The starting design is a 75-residue minibinder that lays two helices against bacterial 7,8-dihydroneopterin aldolase. All structures and binding effects described here are inferred by computation, not measured.

Target sequence: MSRDVIRMTNMSFYGHHGVDDSERELGGRFSLDVELYCDLRAAGRSDSLHDTVDYKAVYELVRQVEAGCNYKLLEALVHDVAQAVLSRFVVDAVTVRARKQSVPLGGLIDHTEIEIHRTRSDLET

Starting design: GLEELERIRQEILDAIDAVTIAEFEASDEMIAAYKAGDKEGLKKAADKLKELGREKKGLSKMFVEVEKMIEAAQQ

The predicted pose of the binder on its target:
């Protein structure tokens, strides 16, 4: 597994995700991180986009997954993001984090965060 | 063709972005109304967020459909 990583940090969304119907109806602030583990040596030598992962395309894919469904669980959101990234891009592994901000009405926590790590062997067909 | 579908996709993404900005604003209004004990403001902001959510859901469905058309056109 490559030790090199591309990090896309704090991609912000207003998402309609949550277990409660009212939570999904009103929506809330979410942010996602995606880390792509792949060998960057070829791109470093060639200075060619063809030799690396197009992070703009990854961002667009993340937007598509987030916008395409109202999830009940953050676990399902990050699962689908990881699956989509592994299916579309040539990477060894992906780490996906999703953060849901605590409602200011009663939260003593700044946010709840779910993090998963998936390799190509975790890709579902 | 593909160029037109890509233009439509960008228009949908721009519309989603506009709704998202409005959602952030209405969410801030809702929180402020709650802290101030403003019952009318709270209901108004909540109703706005529900409306924006429905609009965004419609845009998201359109986006998924256009993505499918683009994928098909590239094959």
């Amino acid at each position: 597994m490559s030790r090199d990583v591309i990090r896309m940090t704090n991609m912000s969304f207003y998402g309609h995700h949550g277990v409660d119907d009212s939570e999904r109806e009103l929506g809330g602030r979410f942010s996602l991180d995606v880390e792509l583990y792949c060998d960057l040596r070829a791109a470093g030598r060639s200075d060619s986009l063809h030799d690396t992962v197009d992070y703009k395309a990854v961002y667009e894919l993340v937007r598509q997954v987030e916008a395409g469904c109202n999830y009940k669980l953050l676990e399902a959101l990050v699962h689908d993001v990881a699956q989509a990234v592994l299916s579309r891009f040539v990477v060894d592994a992906v780490t996906v984090r999703a953060r849901k901000q605590s409602v200011p009405l009663g939260g003593l926590i700044d946010h709840t965060e779910i993090e998963i790590h998936r390799t190509r062997s975790d890709l579902e067909t | 063709g593909l160029e037109e579908l890509e233009r439509i996709r960008q228009e949908i993404l721009d519309a989603i972005d506009a709704v998202t900005i409005a959602e952030f604003e209405a969410s801030d209004e809702m929180i402020a109304a709650y802290k101030a004990g403003d019952k009318e403001g709270l209901k108004k902001a909540a109703d706005k967020l529900k409306e924006l959510g429905r609009e965004k859901k419609g845009l998201s469905k359109m986006f998924v459909e256009v993505e499918k058309m683009i994928e098909a056109a590239q094959q």

Target residues are marked as such, and all others belong to the binder. Glu23, Phe24 and Ser27 of helix 1 and Leu49 of helix 2 gather around target Tyr14, a strand residue whose backbone hydrogen-bonds to Lys56. Helix 1 also forms salt bridges from Asp17 to target Arg63 and from Asp28 to target Arg29, then meets a target loop through Ile31 and Tyr34. Helix 2 contacts helical parts of the target through Lys50, Ser60 and Phe63. Each mutant is made from, and compared with, the best design so far, called the parent.

The first mutant, p.Glu23Met/p.Asp28Pro, is predicted to be very harmful. It yields no reliable model of the complex, so only the old contacts offer clues. Methionine gives up the carboxylate with which Glu23 hydrogen-bonds to target His16. Proline removes the salt bridge to target Arg29 and may also distort helix 1.

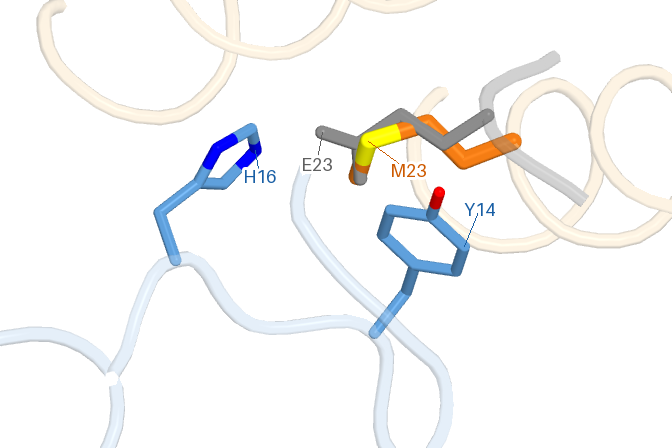
The p.Glu23Met substitution beside target Tyr14 and His16, with the old side chain in gray, the new one in orange and target residues in blue. Only one of the repeated predictions is pictured each time, with dashes for its possible hydrogen bonds; the text counts only contacts that most of the models share.

With p.Glu23Trp/p.Ser60Phe, computed binding goes down sharply. Again the binder cannot be placed with confidence. Two polar residues that hydrogen-bond to the target, at its His16 and the backbone of its Ala67, give way to bulky aromatics. Crowding or lost bonding at either site could be responsible.

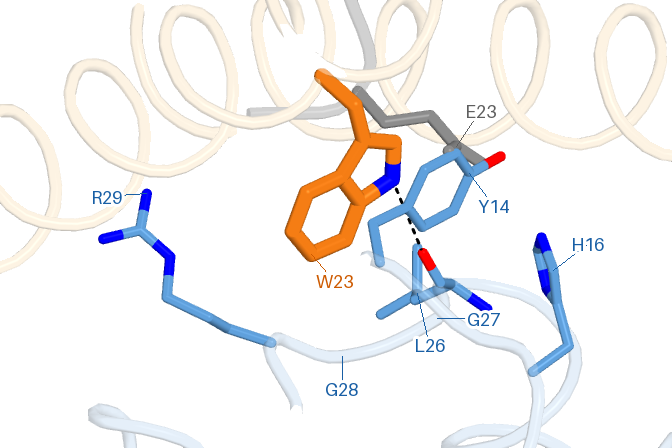
The p.Glu23Trp substitution with target Tyr14, His16 and Leu26 through Arg29.

The mutant p.Gln10Ser/p.Ser60Asn gives a predicted gain and becomes the parent. On helix 2, Asn60 rests against target Ala67 in place of serine's hydrogen bond, and Phe63 now reaches the same alanine. Position 10, on helix 1, has no stable contact before or after. Closer packing around target Ala67 is a plausible cause, although neither substitution is tested alone.

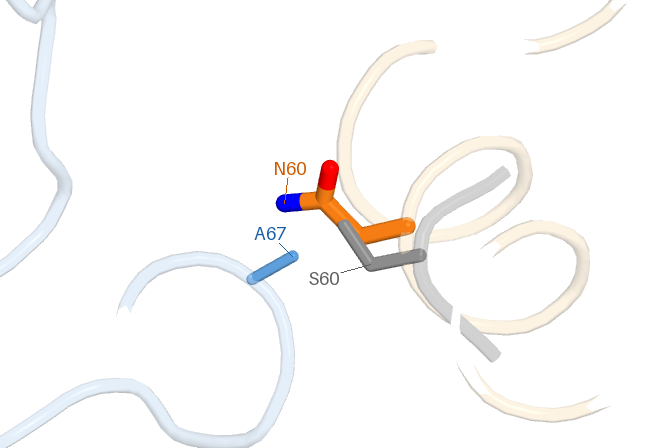
The p.Ser60Asn substitution next to target Ala67.

Next, p.Tyr34Phe/p.Glu71Pro is predicted to be harmless, with no gain to carry forward. Phenylalanine lies against target Leu105 as tyrosine does, suggesting that the hydroxyl is dispensable. Pro71 loses the parent's salt bridge to target Arg88. That pair may contribute little, and a proline so near the end of helix 2 may disturb little structure.

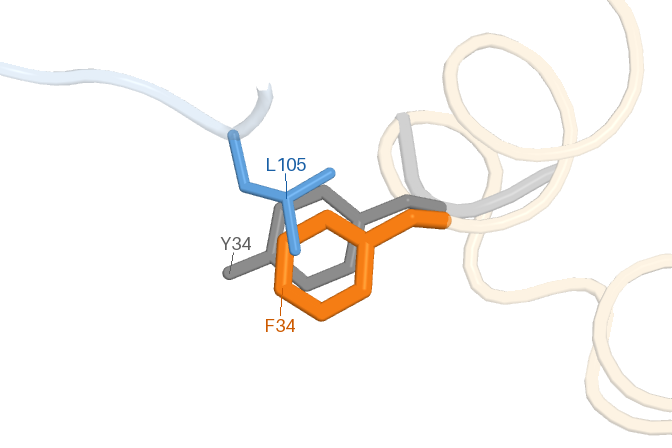
The p.Tyr34Phe substitution next to target Leu105.

Computed binding is about unchanged by p.Ile31Tyr/p.Tyr34Trp, and the parent stays. Position 31 still meets target Pro104, and position 34 still meets target Leu105. The larger rings find no new partners, so this loop seems to accept extra bulk without rewarding it.

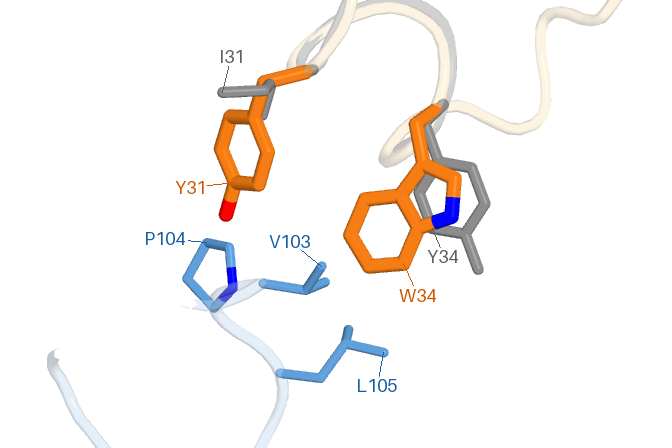
The p.Ile31Tyr/p.Tyr34Trp pair with target Val103, Pro104 and Leu105.

For p.Glu23Val/p.Ile31Met, the result is a large predicted loss. No dependable binding arrangement emerges. Valine cannot replace glutamate's hydrogen bond to target His16, and its short, branched side chain may suit both the helix and target Tyr14 poorly. Position 31, beside target Pro104, has just tolerated tyrosine, which points suspicion toward Val23 without clearing Met31.

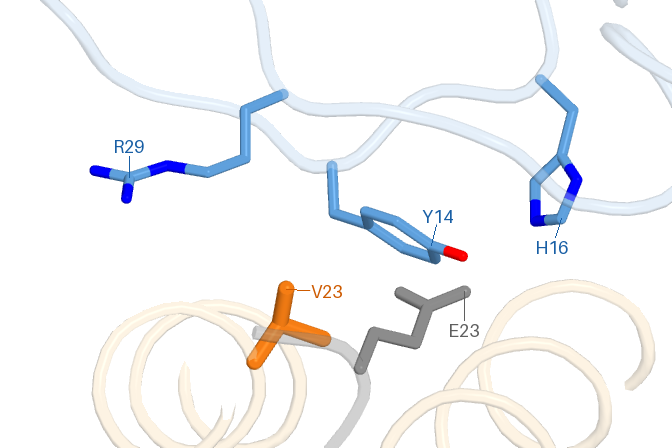
The p.Glu23Val substitution with target Tyr14, His16 and Arg29.

The triple mutant p.Ile31Tyr/p.Lys56Tyr/p.Val64Ser is predicted to be strongly harmful. Tyr56 lies against target Ala67 instead of bonding to the backbone of target Tyr14. Tyr31 has no lasting contact, and position 64 only grazes the target before and after. Phe24 loses target Tyr14 and Phe63 loses target Ala67, while Ile16 gains contact with target Arg63 and Lys50 a salt bridge to target Glu25. The binder appears to shift, possibly because the backbone bond from position 56 helps to locate it.

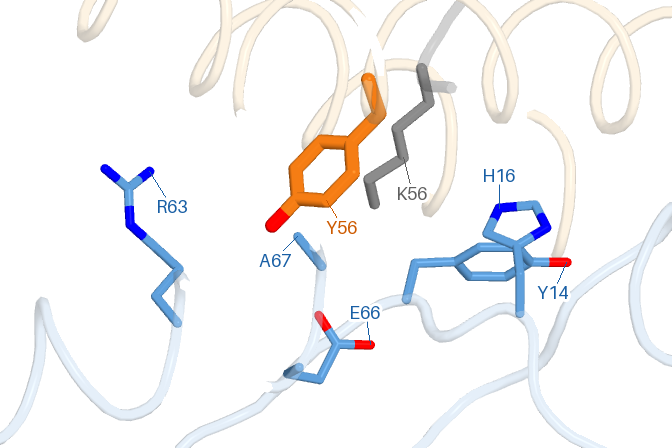
The p.Lys56Tyr substitution among target Tyr14, His16, Arg63, Glu66 and Ala67.

With p.Phe24Ser/p.Lys50Leu, computed binding goes far down. The parent's Phe24 ring covers target Tyr14 and Arg29, whereas Ser24 offers only a backbone hydrogen bond to the arginine. Leu50 keeps lysine's packing against target Glu25 and Leu26, and Phe63 slips off target Ala67. Removing a large hydrophobic surface from the middle of the interface is the likelier cause, though the lost charge at 50 may contribute.

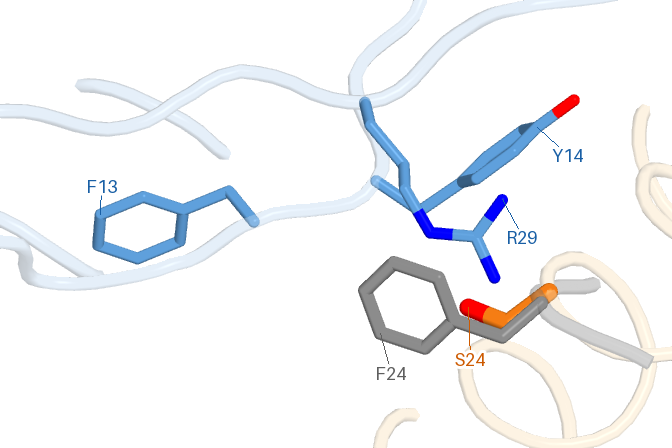
The p.Phe24Ser substitution with target Phe13, Tyr14 and Arg29.

The pair p.Glu23Met/p.Ser27Phe is predicted to be neutral and is not retained. Met23 stays against target Tyr14 without bonding to target His16. Phe27 spreads from target Tyr14 onto target Gly28, Arg29 and Val103. Elsewhere, Phe24 gains target Ser12 and Lys50 loses its packing with target Glu25. Either the histidine bond matters little or the added packing compensates. Since methionine is acceptable here, Pro28 becomes the stronger suspect in the first mutant.

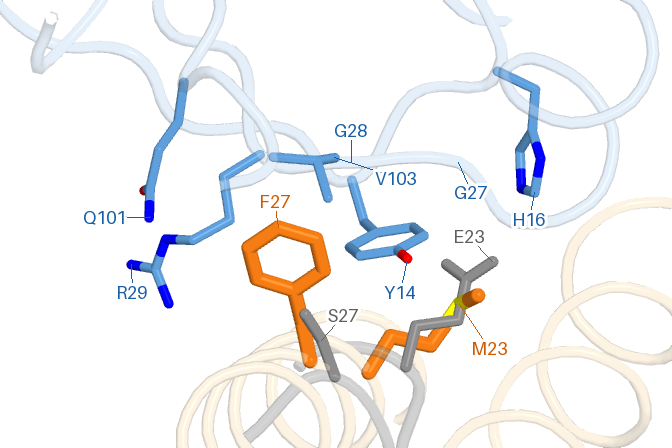
The p.Glu23Met/p.Ser27Phe pair with target residues including Tyr14, His16, Gly28, Arg29 and Val103.

Computed binding holds roughly level with p.Arg9Glu/p.Glu23Asn, leaving the parent in place. Asn23 also keeps contact with target Tyr14 while losing the bond to target His16. Arg9 only brushes target Glu60, and the mutant places both Glu9 and Glu67 near that acid. New salt bridges, from Lys50 to target Glu25 and from Lys56 to target Glu66, may offset the repulsion.

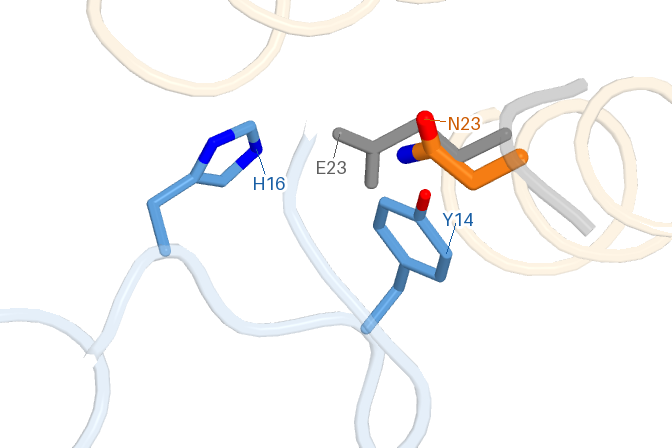
The p.Glu23Asn substitution beside target Tyr14 and His16.

The mutant p.Glu23Gln/p.Ser27Glu/p.Asn60Ser brings a predicted loss. The contacts explain this poorly, because most look favorable. Gln23 preserves both of glutamate's interactions, and Glu27 adds a salt bridge to target Arg29. Leu13 and Asp14 gain polar contacts with target Arg63, and Thr20 meets target Phe13. However, the restored Ser60 scarcely reaches target Ala67. That agrees with the earlier hint that Asn60 is useful, without proving it.

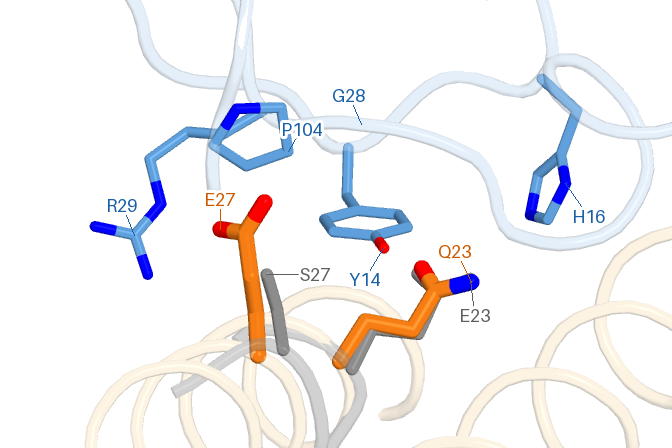
The p.Glu23Gln/p.Ser27Glu pair with target Tyr14, His16, Gly28, Arg29 and Pro104.

The combination p.Glu23Gln/p.Lys56Gln is predicted to be helpful and becomes the parent. Gln56 keeps the hydrogen bond to the backbone of target Tyr14 and takes over the bond to target His16, while Gln23 simply rests against the tyrosine. An amide can both donate and accept hydrogen bonds, which may suit this double role better than lysine's donor-only amine. Phe24 also gains target Ser12. These changes apparently outweigh reduced packing of Ser27 with target Tyr14 and of Lys50 with target Glu25, plus the approach of Glu67 to target Glu60.

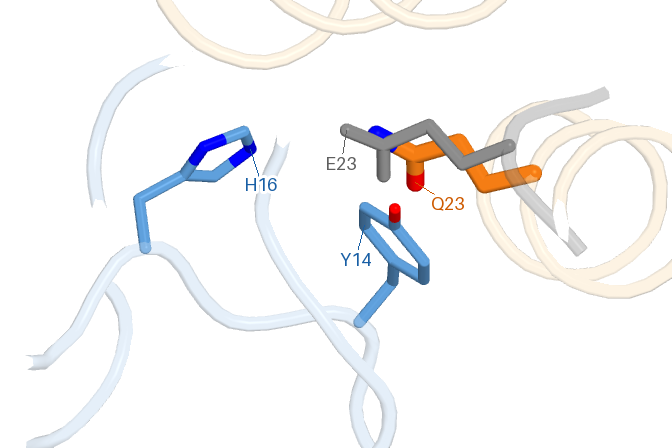
The p.Glu23Gln substitution beside target Tyr14 and His16.

With p.Ala22Glu/p.Ser27Glu/p.Leu42Tyr, computed binding goes up, and all three substitutions pass into the parent. Where Ser27 hardly reaches target Tyr14, the longer Glu27 lies against it and pairs with target Arg29. Phe24 adds a backbone hydrogen bond to that arginine, and Lys50 regains its packing with target Glu25. Glu22 has no stable target contact and Tyr42 only skims target Leu26, so Glu27 is the most plausible contributor, though it is not isolated. Gln23 and Glu27 have now both appeared in predicted gains, strengthening the case against the earlier return to Ser60.

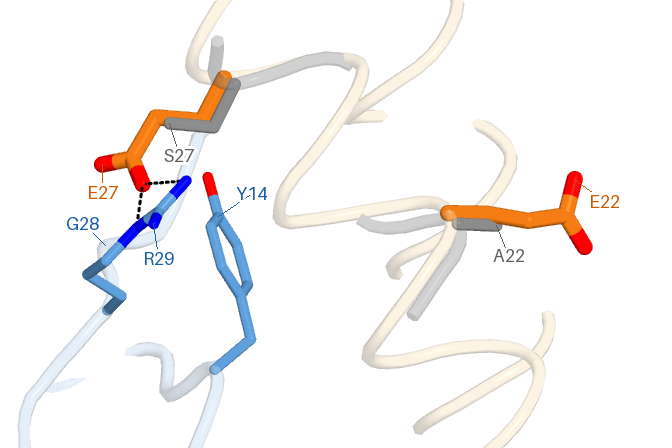
The p.Ala22Glu/p.Ser27Glu pair with target Tyr14, Gly28 and Arg29.

The mutant p.Ile16Trp/p.Ala46Phe produces a large predicted loss. Both positions go from marginal to definite contact, Trp16 with target Arg63 and Ala67, and Phe46 with target Leu26. Leu49 also reaches that leucine, but Lys50 loses it, along with its packing and salt bridge to target Glu25. The new bulk may displace Lys50 or prop the helices away from their preferred seat.

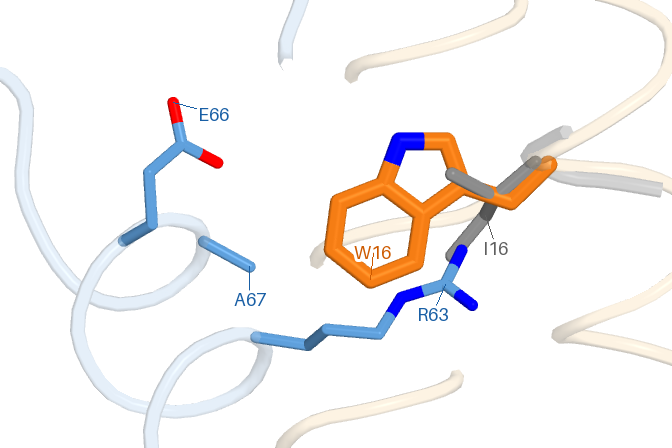
The p.Ile16Trp substitution with target Arg63, Glu66 and Ala67.

On helix 2, p.Val64Lys/p.Glu67Ser is predicted to be harmful. In this parent Val64 sits against target Ala67, whereas Lys64 meets target Gly68 instead. Ser67 removes the like-charge pairing with target Glu60 but gives up most of the contact with target Gln64. Packing along this target helix seems to be worth more than the charge relief and a new backbone hydrogen bond between Leu13 and target Arg63.

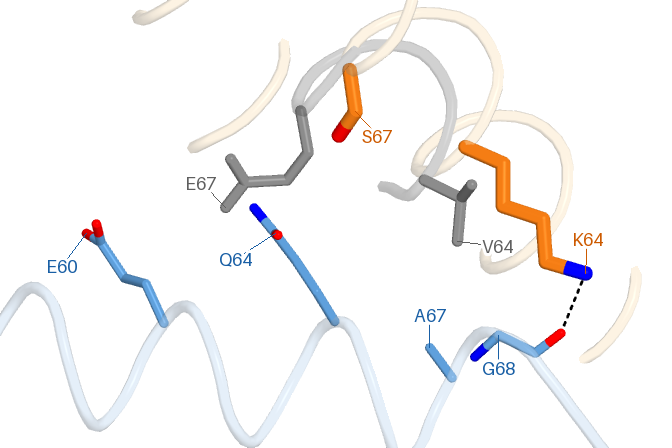
The p.Val64Lys/p.Glu67Ser pair with target Glu60, Gln64, Ala67 and Gly68.

For p.Thr20Gln/p.Phe24Glu, computed binding goes down. Glu24 retains the packing and backbone bond with target Arg29 but loses the ring's contacts with target Ser12, Phe13 and Tyr14. Gln20 reaches further than threonine, hydrogen-bonding to that serine and lying against both aromatics, yet this does not appear to make up the difference. As with serine, a polar residue at 24 seems a poor replacement for the ring.

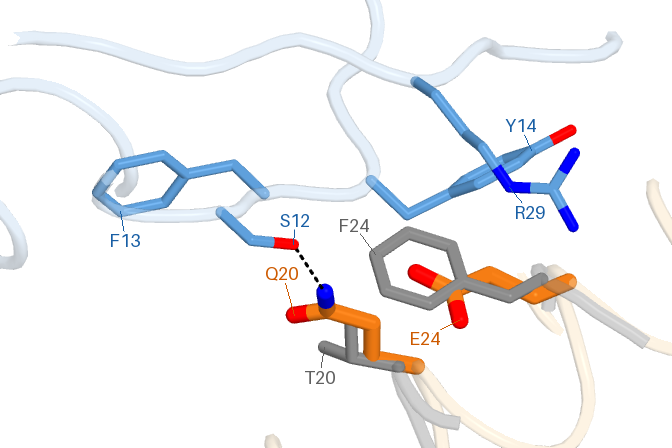
The p.Thr20Gln/p.Phe24Glu pair with target Ser12, Phe13, Tyr14 and Arg29.

The best design overall is therefore p.Gln10Ser/p.Ala22Glu/p.Glu23Gln/p.Ser27Glu/p.Leu42Tyr/p.Lys56Gln/p.Ser60Asn. It shows a large predicted gain over the start, and its interface is modelled with confidence.

Final design: GLEELERIRSEILDAIDAVTIEQFEAEDEMIAAYKAGDKEGYKKAADKLKELGREQKGLNKMFVEVEKMIEAAQQ

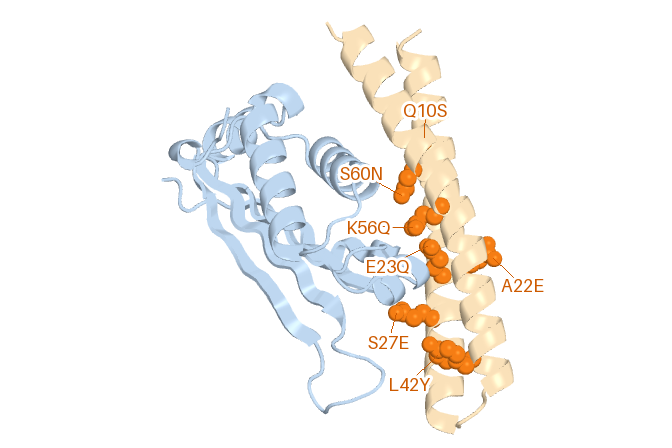
The whole final complex, with the target in pale blue, the binder in pale orange and side chains that differ from the start as orange spheres.

The predictions favor a binder built around target Tyr14 and Arg29. That means an aromatic ring at 24, Leu49 against the tyrosine, and acidic side chains at 27 and 28 to pair with the arginine. At 56 they favor glutamine, which bonds to both the backbone of target Tyr14 and target His16. Position 23 can be glutamine, glutamate, asparagine or methionine in suitable combinations, each keeping contact with the tyrosine. Around this center, the favored arrangement has Asn60, Phe63 and Val64 enclosing target Ala67, Lys50 paired with target Glu25, and Leu13 and Asp17 engaging target Arg63.

Because every substitution is tested alongside others, the cautions are provisional. Predicted losses accompany polar residues at 24, valine or tryptophan at 23, proline at 28, tyrosine at 56, large aromatics at 16 and 46 together, and looser packing near target Gln64 and Ala67. Larger rings against target Pro104 and Leu105 bring no predicted benefit, and new contacts elsewhere appear most useful when they leave the central ones intact.